# Mutations in a minibinder against a Bacteroidales ACT domain-containing protein

Target, an ACT domain-containing protein from a Bacteroidales bacterium: MERIMDKYFLNVLVRDRLDILNRITTLFIQKYLPVECVSYNSTADNMAVINLICFCPDENIMKRIVNQANTMVDVSEVYYTKAYKAASKFF

Starting binder, 90 residues: NEDDSPIEETAKSSLERIGGNLFLTLDVTIIEYFDPEDPDDAEVVRFTISAEMDEDGNVDIELEGDVPQKYGAYQSKALKRVIQVLEAAQ

Computed backbone of the complex, before any changes:
């Protein structure tokens, strides 16, 4: 049975250290979630915003990723939204 | 016996610095052969990871290509490698 995946947008507010990008993306890599794109953008207050687009079959997996990210040193805020317009039918 | 199926992984990378911006491209080809007597009986998967980092450390990474879930570990490995290269270059 093929798995249906929904598209998610993740936003993470972090301290401005690029090694944090590696740690955040590792959460998705370890679960073998397809990642479409990742951005890391510095802001003026020694903070940075990570934006990540991924596909995930189960929103509970996304909730666990958010919980894991929130425990990390230098992670301030983690948000995600589910894309209602992006039906994942090409799997 | 599919456990012994040969899988070829090849990667070609470029890394350039243009006007203070770093550009990294990683092109990956995965070939799994199903019949040792017929090399055309194979599955070929290609994907590209393109990354750009500016002088301020802003990064954009895009992944292109259809990667069936069976080969997802190769994409994950490549993404991790790209991020490690960017981190080392900062």
């Amino acid at each position: 049975m093929e798995r249906i995946m929904d598209k998610y947008f993740l936003n993470v507010l972090v301290r401005d250290r690029l090694d944090i990008l590696n740690r955040i993306t590792t959460l998705f890599i370890q679960k073998y979630l397809p990642v479409e794109c990742v951005s890391y953008n510095s802001t003026a207050d020694n903070m940075a915003v990570i934006n990540l687009i991924c596909f995930c079959p189960d929103e509970n997996i996304m909730k666990r990723i958010v919980n894991q990210a929130n425990t990390m040193v230098d992670v301030s805020e983690v948000y995600y939204t589910k894309a209602y317009k992006a039906a994942s039918k090409f799997f | 016996n599919e456990d012994d199926s040969p899988i070829e992984e090849t990667a070609k990378s470029s890394l350039e610095r243009i006007g203070g911006n770093l550009f990294l491209t990683l092109d990956v080809t995965i070939i799994e052969y199903f019949d040792p007597e017929d090399p055309d009986d194979a599955e070929v998967v290609r994907f590209t990871i393109s990354a750009e980092m500016d002088e301020d450390g802003n990064v954009d990474i895009e992944l292109e290509g259809d990667v069936p879930q069976k080969y997802g570990a190769y994409q994950s490995k490549a993404l991790k490698r790209v991020i490690q290269v960017l981190e080392a270059a900062q």

The site combined a strand edge with a neighbouring helix. The binder's fourth strand paired with the target's backbone at Glu36, Val38 and Tyr40, while the binder's helix lay against target residues from Leu18 to Ile29. All structures and outcomes here were computed, and none was measured experimentally.

Each design was made from, and compared with, the best one so far, called the reference. Mutations were carried forward only where stated. Mutated residues are always the binder's, and the partners they touch are the target's.

## The helix and the strand edge

In L79Y/E87W, Leu79 had packed on target Ile29 and Val35, and Glu87 had lain against the like-charged Asp19. The design ranked far worse. No reliable complex was modelled, perhaps because one or both rings crowded the helix face.

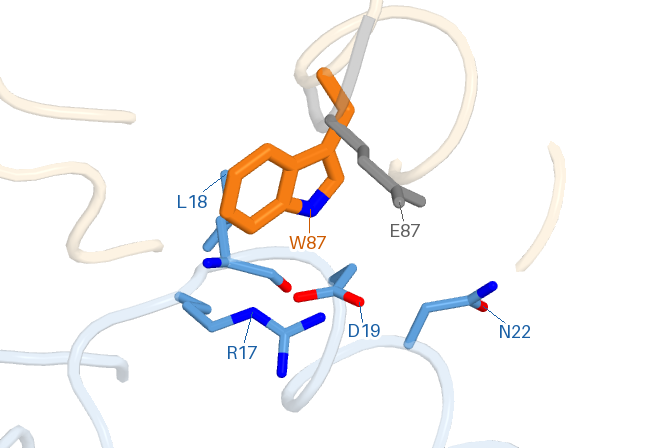
E87W overlaid on the reference pose near Leu18, Asp19 and Asn22, with the old side chain gray, the new one orange and target residues blue. In every panel, a dashed line is a polar contact in that particular model; the text follows the consensus of the predictions, so the two can differ.

I61W/E87R/Q90F replaced Ile61, backbone-bonded to Val38, along with Glu87 beside Asp19 and Gln90 on Leu18. Predicted binding was greatly reduced, and the pose became uncertain. Arginine could in principle pair with Asp19, but any benefit may have been outweighed by the added aromatic bulk.

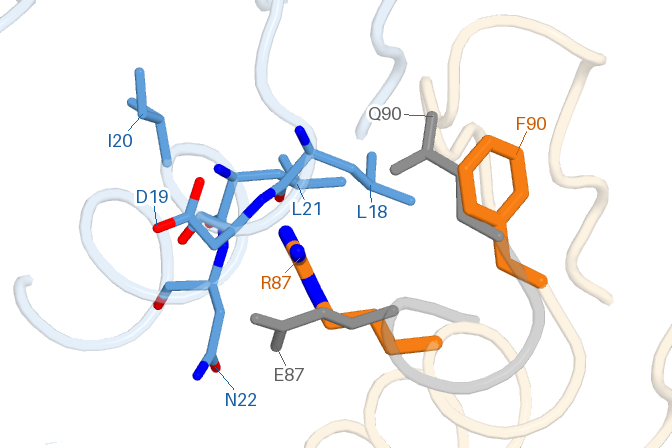
E87R and Q90F overlaid on the reference pose near Leu18, Asp19 and Asn22.

L63R/Q69W altered Leu63, which packed on Val35 and hydrogen-bonded to the Glu36 backbone, and loop residue Gln69, which grazed Arg3. It ranked worse, with no dependable placement. A charge beside the nonpolar Val35 was one possible cause.

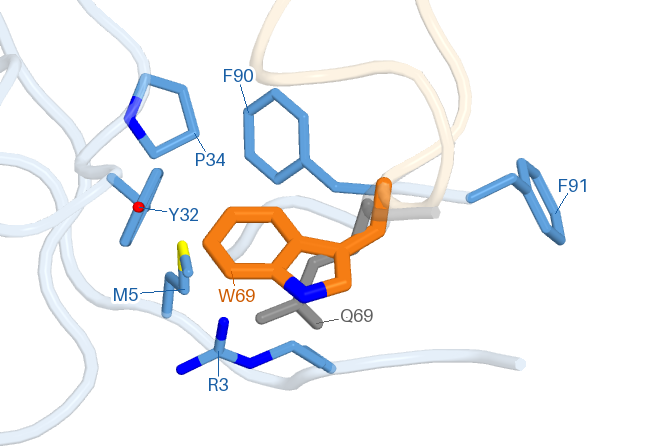
Q69W with target Arg3, Met5, Tyr32 and Pro34.

L63W/Q90W put tryptophans at the Val35 and Leu18 contacts. Predicted binding was essentially unchanged. Trp63 spread over target Thr25, Val35, Cys37 and Val38, whereas Trp90 found no stable partner. Binder Ile83 reached Leu18, but Ser76 left Ile29 and Glu87 left Asp19, so gains and losses may have cancelled.

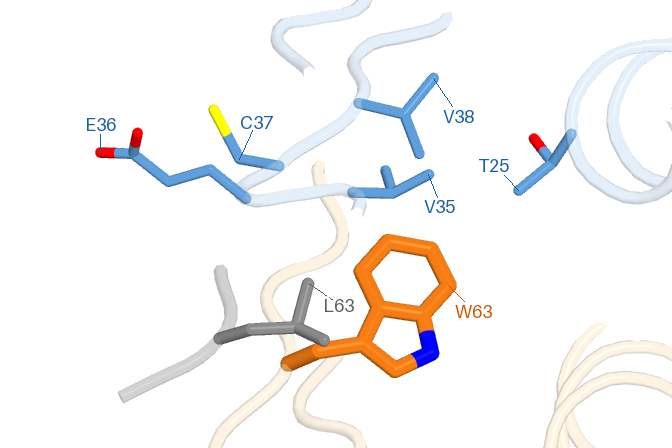
L63W with target Thr25, Val35, Cys37 and Val38.

## The helix face

In K80R/I83Y/L86I, Ile83 had rested on Asn22 and Thr25, Lys80 had brushed Asn22 and Ile29, and Leu86 had brushed Leu18. The combination was expected to reduce affinity sharply. The binder could not be placed confidently; tyrosine may have fitted poorly between the helices, though it was not tested alone.

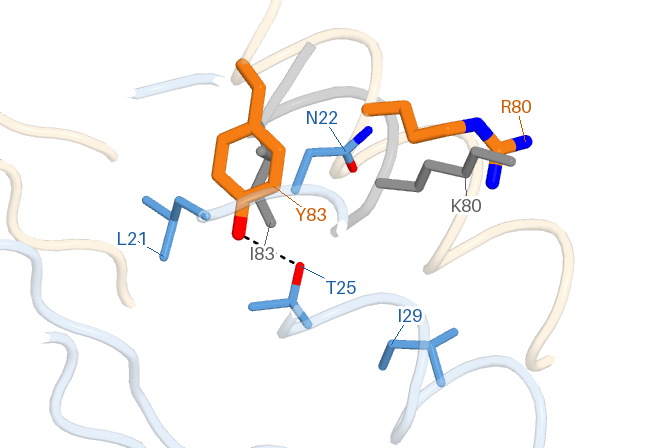
I83Y and K80R with target Leu21, Asn22, Thr25 and Ile29.

S76V/I83L changed Ser76, on Ile29, and the isoleucine on Asn22 and Thr25. The ranking held about level. Val76 kept its contact, and Leu83 packed on Leu21 and Asn22, suggesting that a similarly sized aliphatic side chain could trade one partner for another.

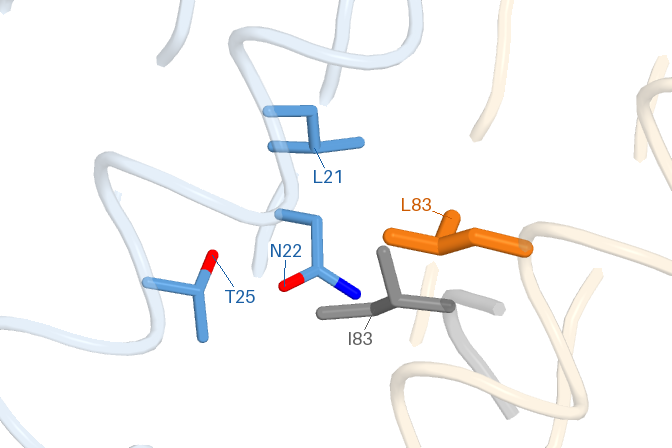
I83L with target Leu21, Asn22 and Thr25.

E87Y/Q90S replaced the binder's C-terminal contacts with Asp19 and Leu18. Predicted binding was reduced and no clear pose emerged. Removing the like charge was not sufficient here, possibly because the short serine also left Leu18 uncovered.

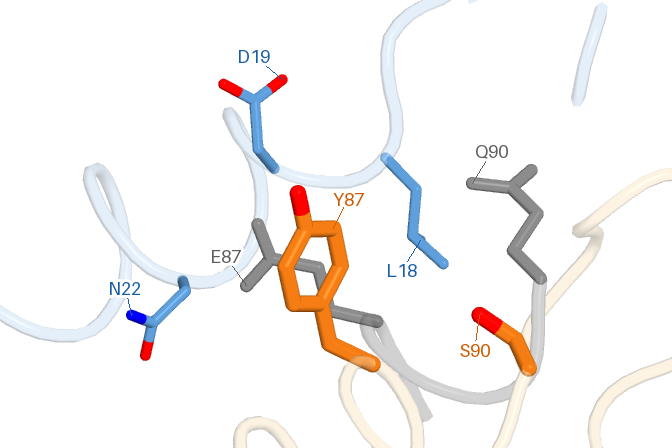
E87Y and Q90S with target Leu18, Asp19 and Asn22.

## The strand, adjoining loop and helix end

L63V/Q69E shortened the leucine on Val35 and charged the glutamine near Arg3. This design ranked about the same as the reference. Val63 kept the backbone bond and packed on Glu36 instead of Val35, while Glu69 formed a salt bridge with Arg3. The ion pair may have offset lost packing, or both effects may have been small.

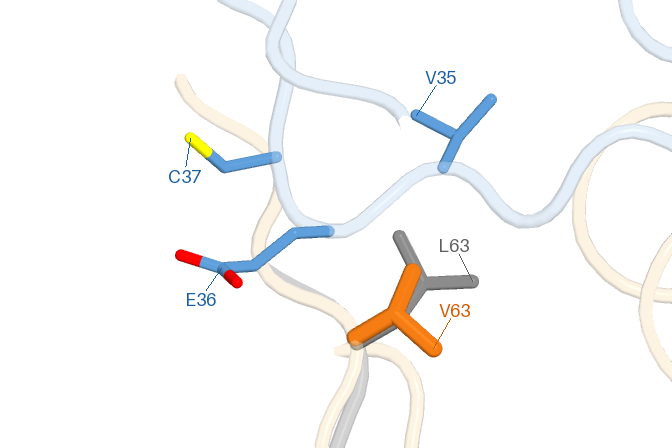
L63V with target Val35, Glu36 and Cys37.

I61R/L86A/E87D changed the residue paired with Val38, the leucine skimming Leu18 and the glutamate by Asp19. It ranked much worse and lacked a credible pose. Arginine may have disrupted a nonpolar strand position, while aspartate kept the like charge and is a poor helix former.

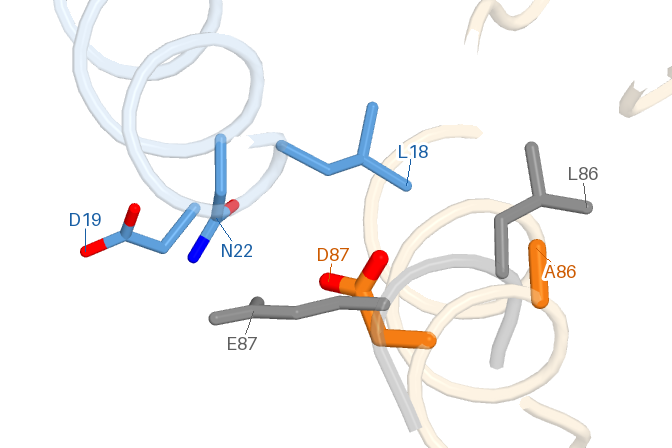
E87D and L86A overlaid on the reference pose near Leu18, Asp19 and Asn22.

In E62M/I83M/L86K, Glu62 had lightly touched Glu36 and Cys37, Ile83 had covered Asn22 and Thr25, and Leu86 had bordered Leu18. Predicted binding fell steeply. With no trustworthy complex the cause was unclear, although lysine would plausibly suit the surroundings of Leu18 poorly.

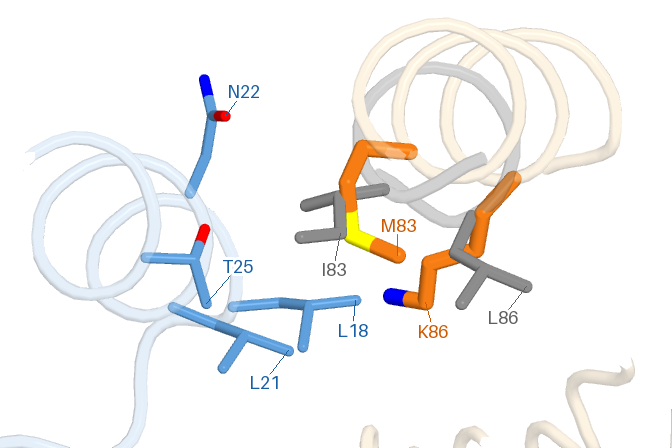
I83M and L86K overlaid on the reference pose near Leu18, Leu21, Asn22 and Thr25.

D60E/I61D/E62M rewrote the middle of the strand: Asp60 grazing Val38 and Ser39, Ile61 paired with Val38, and Glu62 near Glu36 and Cys37. A large loss of affinity was predicted, with no settled pose. Aspartate favours strands much less than isoleucine and may have undermined the pairing.

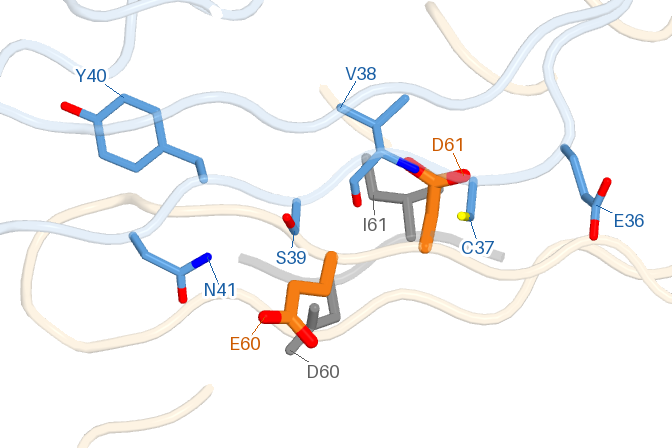
I61D and D60E overlaid on the reference pose along target Glu36 to Asn41.

D60L/D66F replaced the aspartate near Val38 and Ser39 and a loop aspartate with no lasting target contact. Predicted binding was improved, and this design became the reference. Phe66 packed on target Phe91, while Leu60 still touched its neighbours only lightly. The aromatic contact could have helped, as could leucine's greater suitability for a strand.

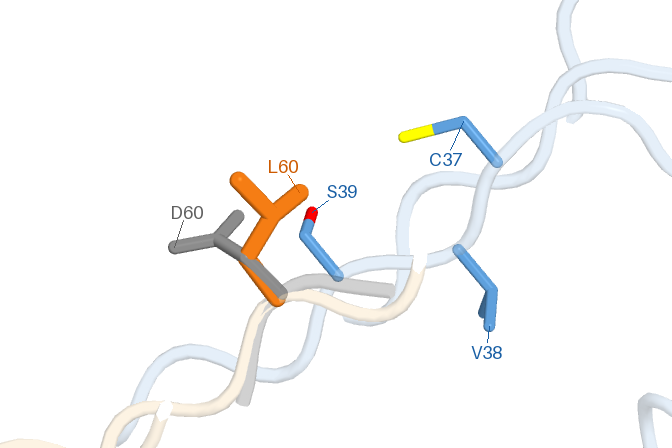
D60L with target Cys37, Val38 and Ser39.

V59I/L63V/F66D changed Val59, which packed on Leu18 and paired with Tyr40, Leu63 on Val35, and Phe66 on Phe91. It ranked better and was adopted as the reference. Ile59 packed on Leu21, Val63 touched Val35 and Glu36, and both kept their backbone bonds. Binder Leu79 shifted from Thr25 to Val35 and Ile83 gained Thr25, while Gln69 left Tyr32 and Glu87 left Leu18.

The restored Asp66 gave up Phe91, so that contact appeared dispensable. Since L63V had earlier belonged to a neutral pair, the longer reach of Ile59 was a plausible, but unisolated, source of the gain.

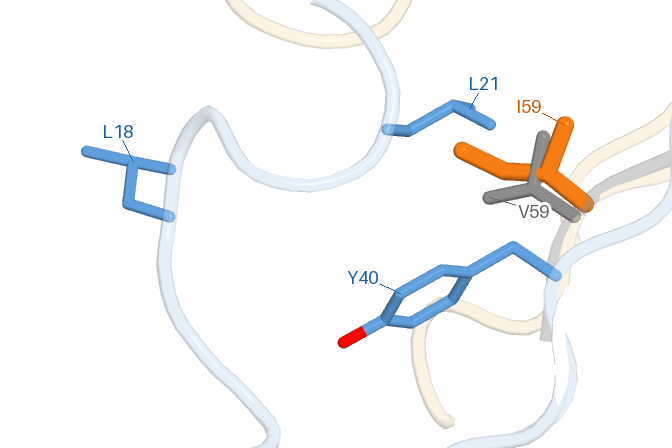
V59I with target Leu18, Leu21 and Tyr40.

## The strand and the central helix

In N58D/E62D/L79A, Asn58 had packed on Asn41 and hydrogen-bonded to the Ser42 backbone, Glu62 had skirted Glu36 and Cys37, and Leu79 had covered Ile29 and Val35. The design ranked far below the reference, without a reliable pose. Aspartate lacks asparagine's side-chain hydrogen-bond donor, and alanine probably left a gap in the nonpolar packing.

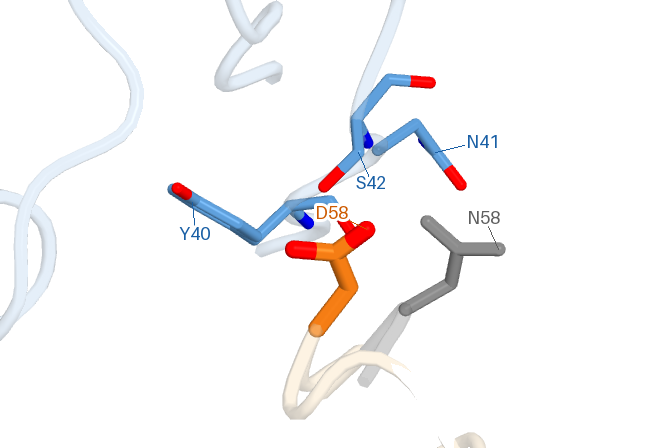
N58D overlaid on the reference pose near Tyr40, Asn41 and Ser42.

Q75L/S76T mutated Gln75, at the margin of Pro34 and Val35, and Ser76 on Ile29. Predicted binding was strongly reduced. Both new residues packed on Ile29, and contacts formed from binder Gln69 to Tyr32 and Lys80 to Asn22. However, Ile59 moved from Leu21 to Leu18, Val63 lost its packing on Glu36, and Leu79 lost Val35. This rearrangement may have been costly, but the contacts did not explain so large a drop.

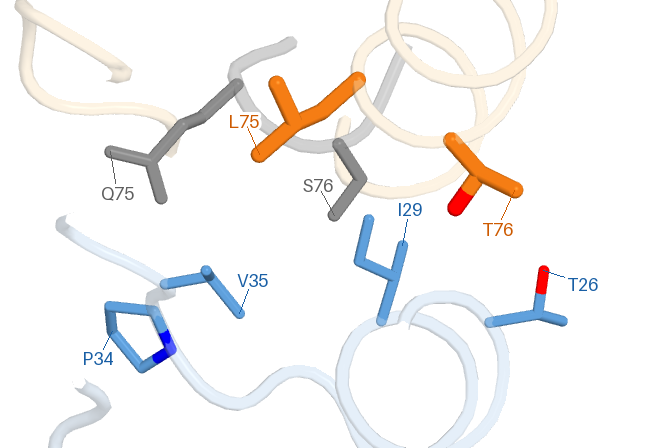
S76T and Q75L with target Thr26, Ile29, Pro34 and Val35.

L79A/I83L altered the helix contacts with Ile29 and Val35 and with Asn22 and Thr25. It ranked far worse, and its placement was uncertain. Because I83L had been tolerated in an earlier background, removal of the Leu79 side chain was the likelier cause.

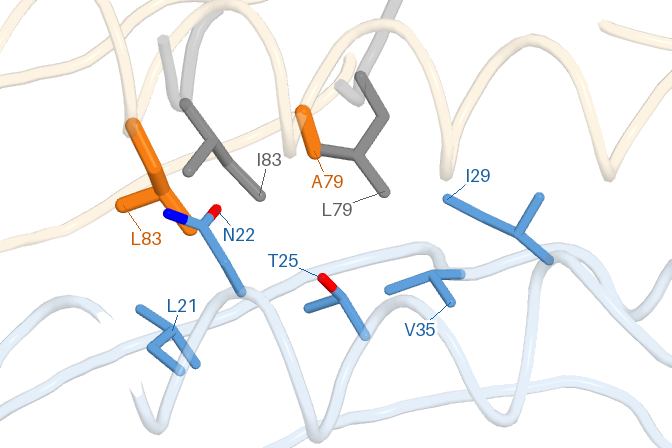
I83L and L79A with target Leu21, Asn22, Thr25, Ile29 and Val35.

G57S/I83F replaced a glycine just touching Tyr40 and the isoleucine on Asn22 and Thr25. The pair was expected to reduce affinity. Ser57 remained peripheral, while Phe83 added Leu21 to its partners, Ile59 gained Leu18, and Ser76 hydrogen-bonded to the Ile29 backbone. These additions did not account for the decline; strain from the ring or from losing glycine was possible.

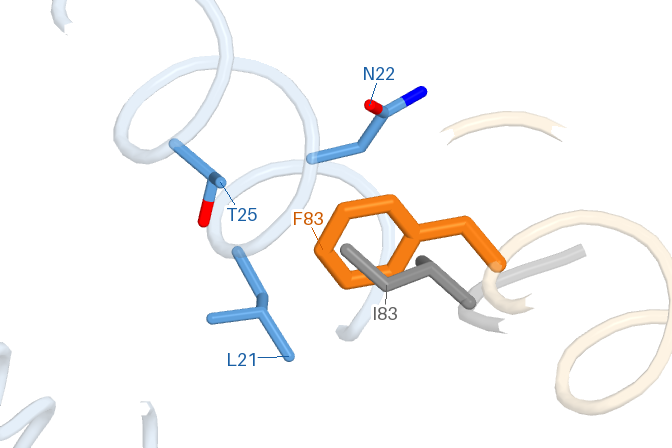
I83F with target Leu21, Asn22 and Thr25.

## The strand and the target's N-terminus

E62L/Q69E changed Glu62, marginally in contact with Glu36 and Cys37, and Gln69, which now packed on Met5. Predicted binding was improved, making this the reference. Leu62 packed on Cys37, and Glu69 formed a salt bridge with Arg3 and a backbone hydrogen bond to Glu2. Leucine may have helped by replacing an acid near Glu36 with nonpolar packing, although neither mutation was isolated, and methionine at 62 had appeared only in poorly ranked combinations.

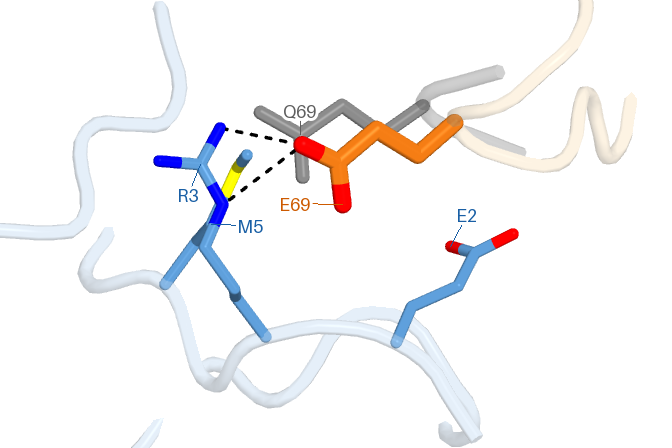
Q69E with target Glu2, Arg3 and Met5.

## The overall best design

The best design carried V59I/D60L/E62L/L63V/Q69E. It ranked far better than the start, and its interface was predicted with confidence.

Final binder: NEDDSPIEETAKSSLERIGGNLFLTLDVTIIEYFDPEDPDDAEVVRFTISAEMDEDGNILILVEGDVPEKYGAYQSKALKRVIQVLEAAQ

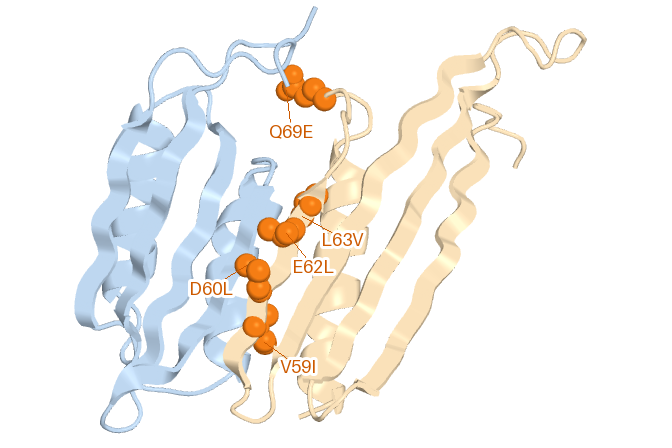
The final complex, with the target pale blue, the binder pale orange and side chains differing from the start as orange spheres.

## What the predictions favored

The predictions favored a nonpolar binder strand, with Ile59, Ile61 and Val63 backbone-paired to target Tyr40, Val38 and Glu36. Ile59 reached Leu21, leucines suited positions 60 and 62, and Asn58 retained its bond to Ser42. In the loop, an acid at 69 complemented target Arg3, though it did not guarantee a gain.

On the helix, they favored Leu79 against target Ile29 and Val35, a mid-sized aliphatic residue at 83 by Asn22 and Thr25, and a small one at 76. Glu87 and Gln90 remained against Asn22 and Leu18.

Designs with charge or tryptophan at 61, alanine or tyrosine at 79, aromatics at 83, or any tested replacement at 86 or 87 all ranked worse. These changes came in combinations, so they warranted caution without being individually proven harmful. Added contacts alone did not ensure better predicted binding.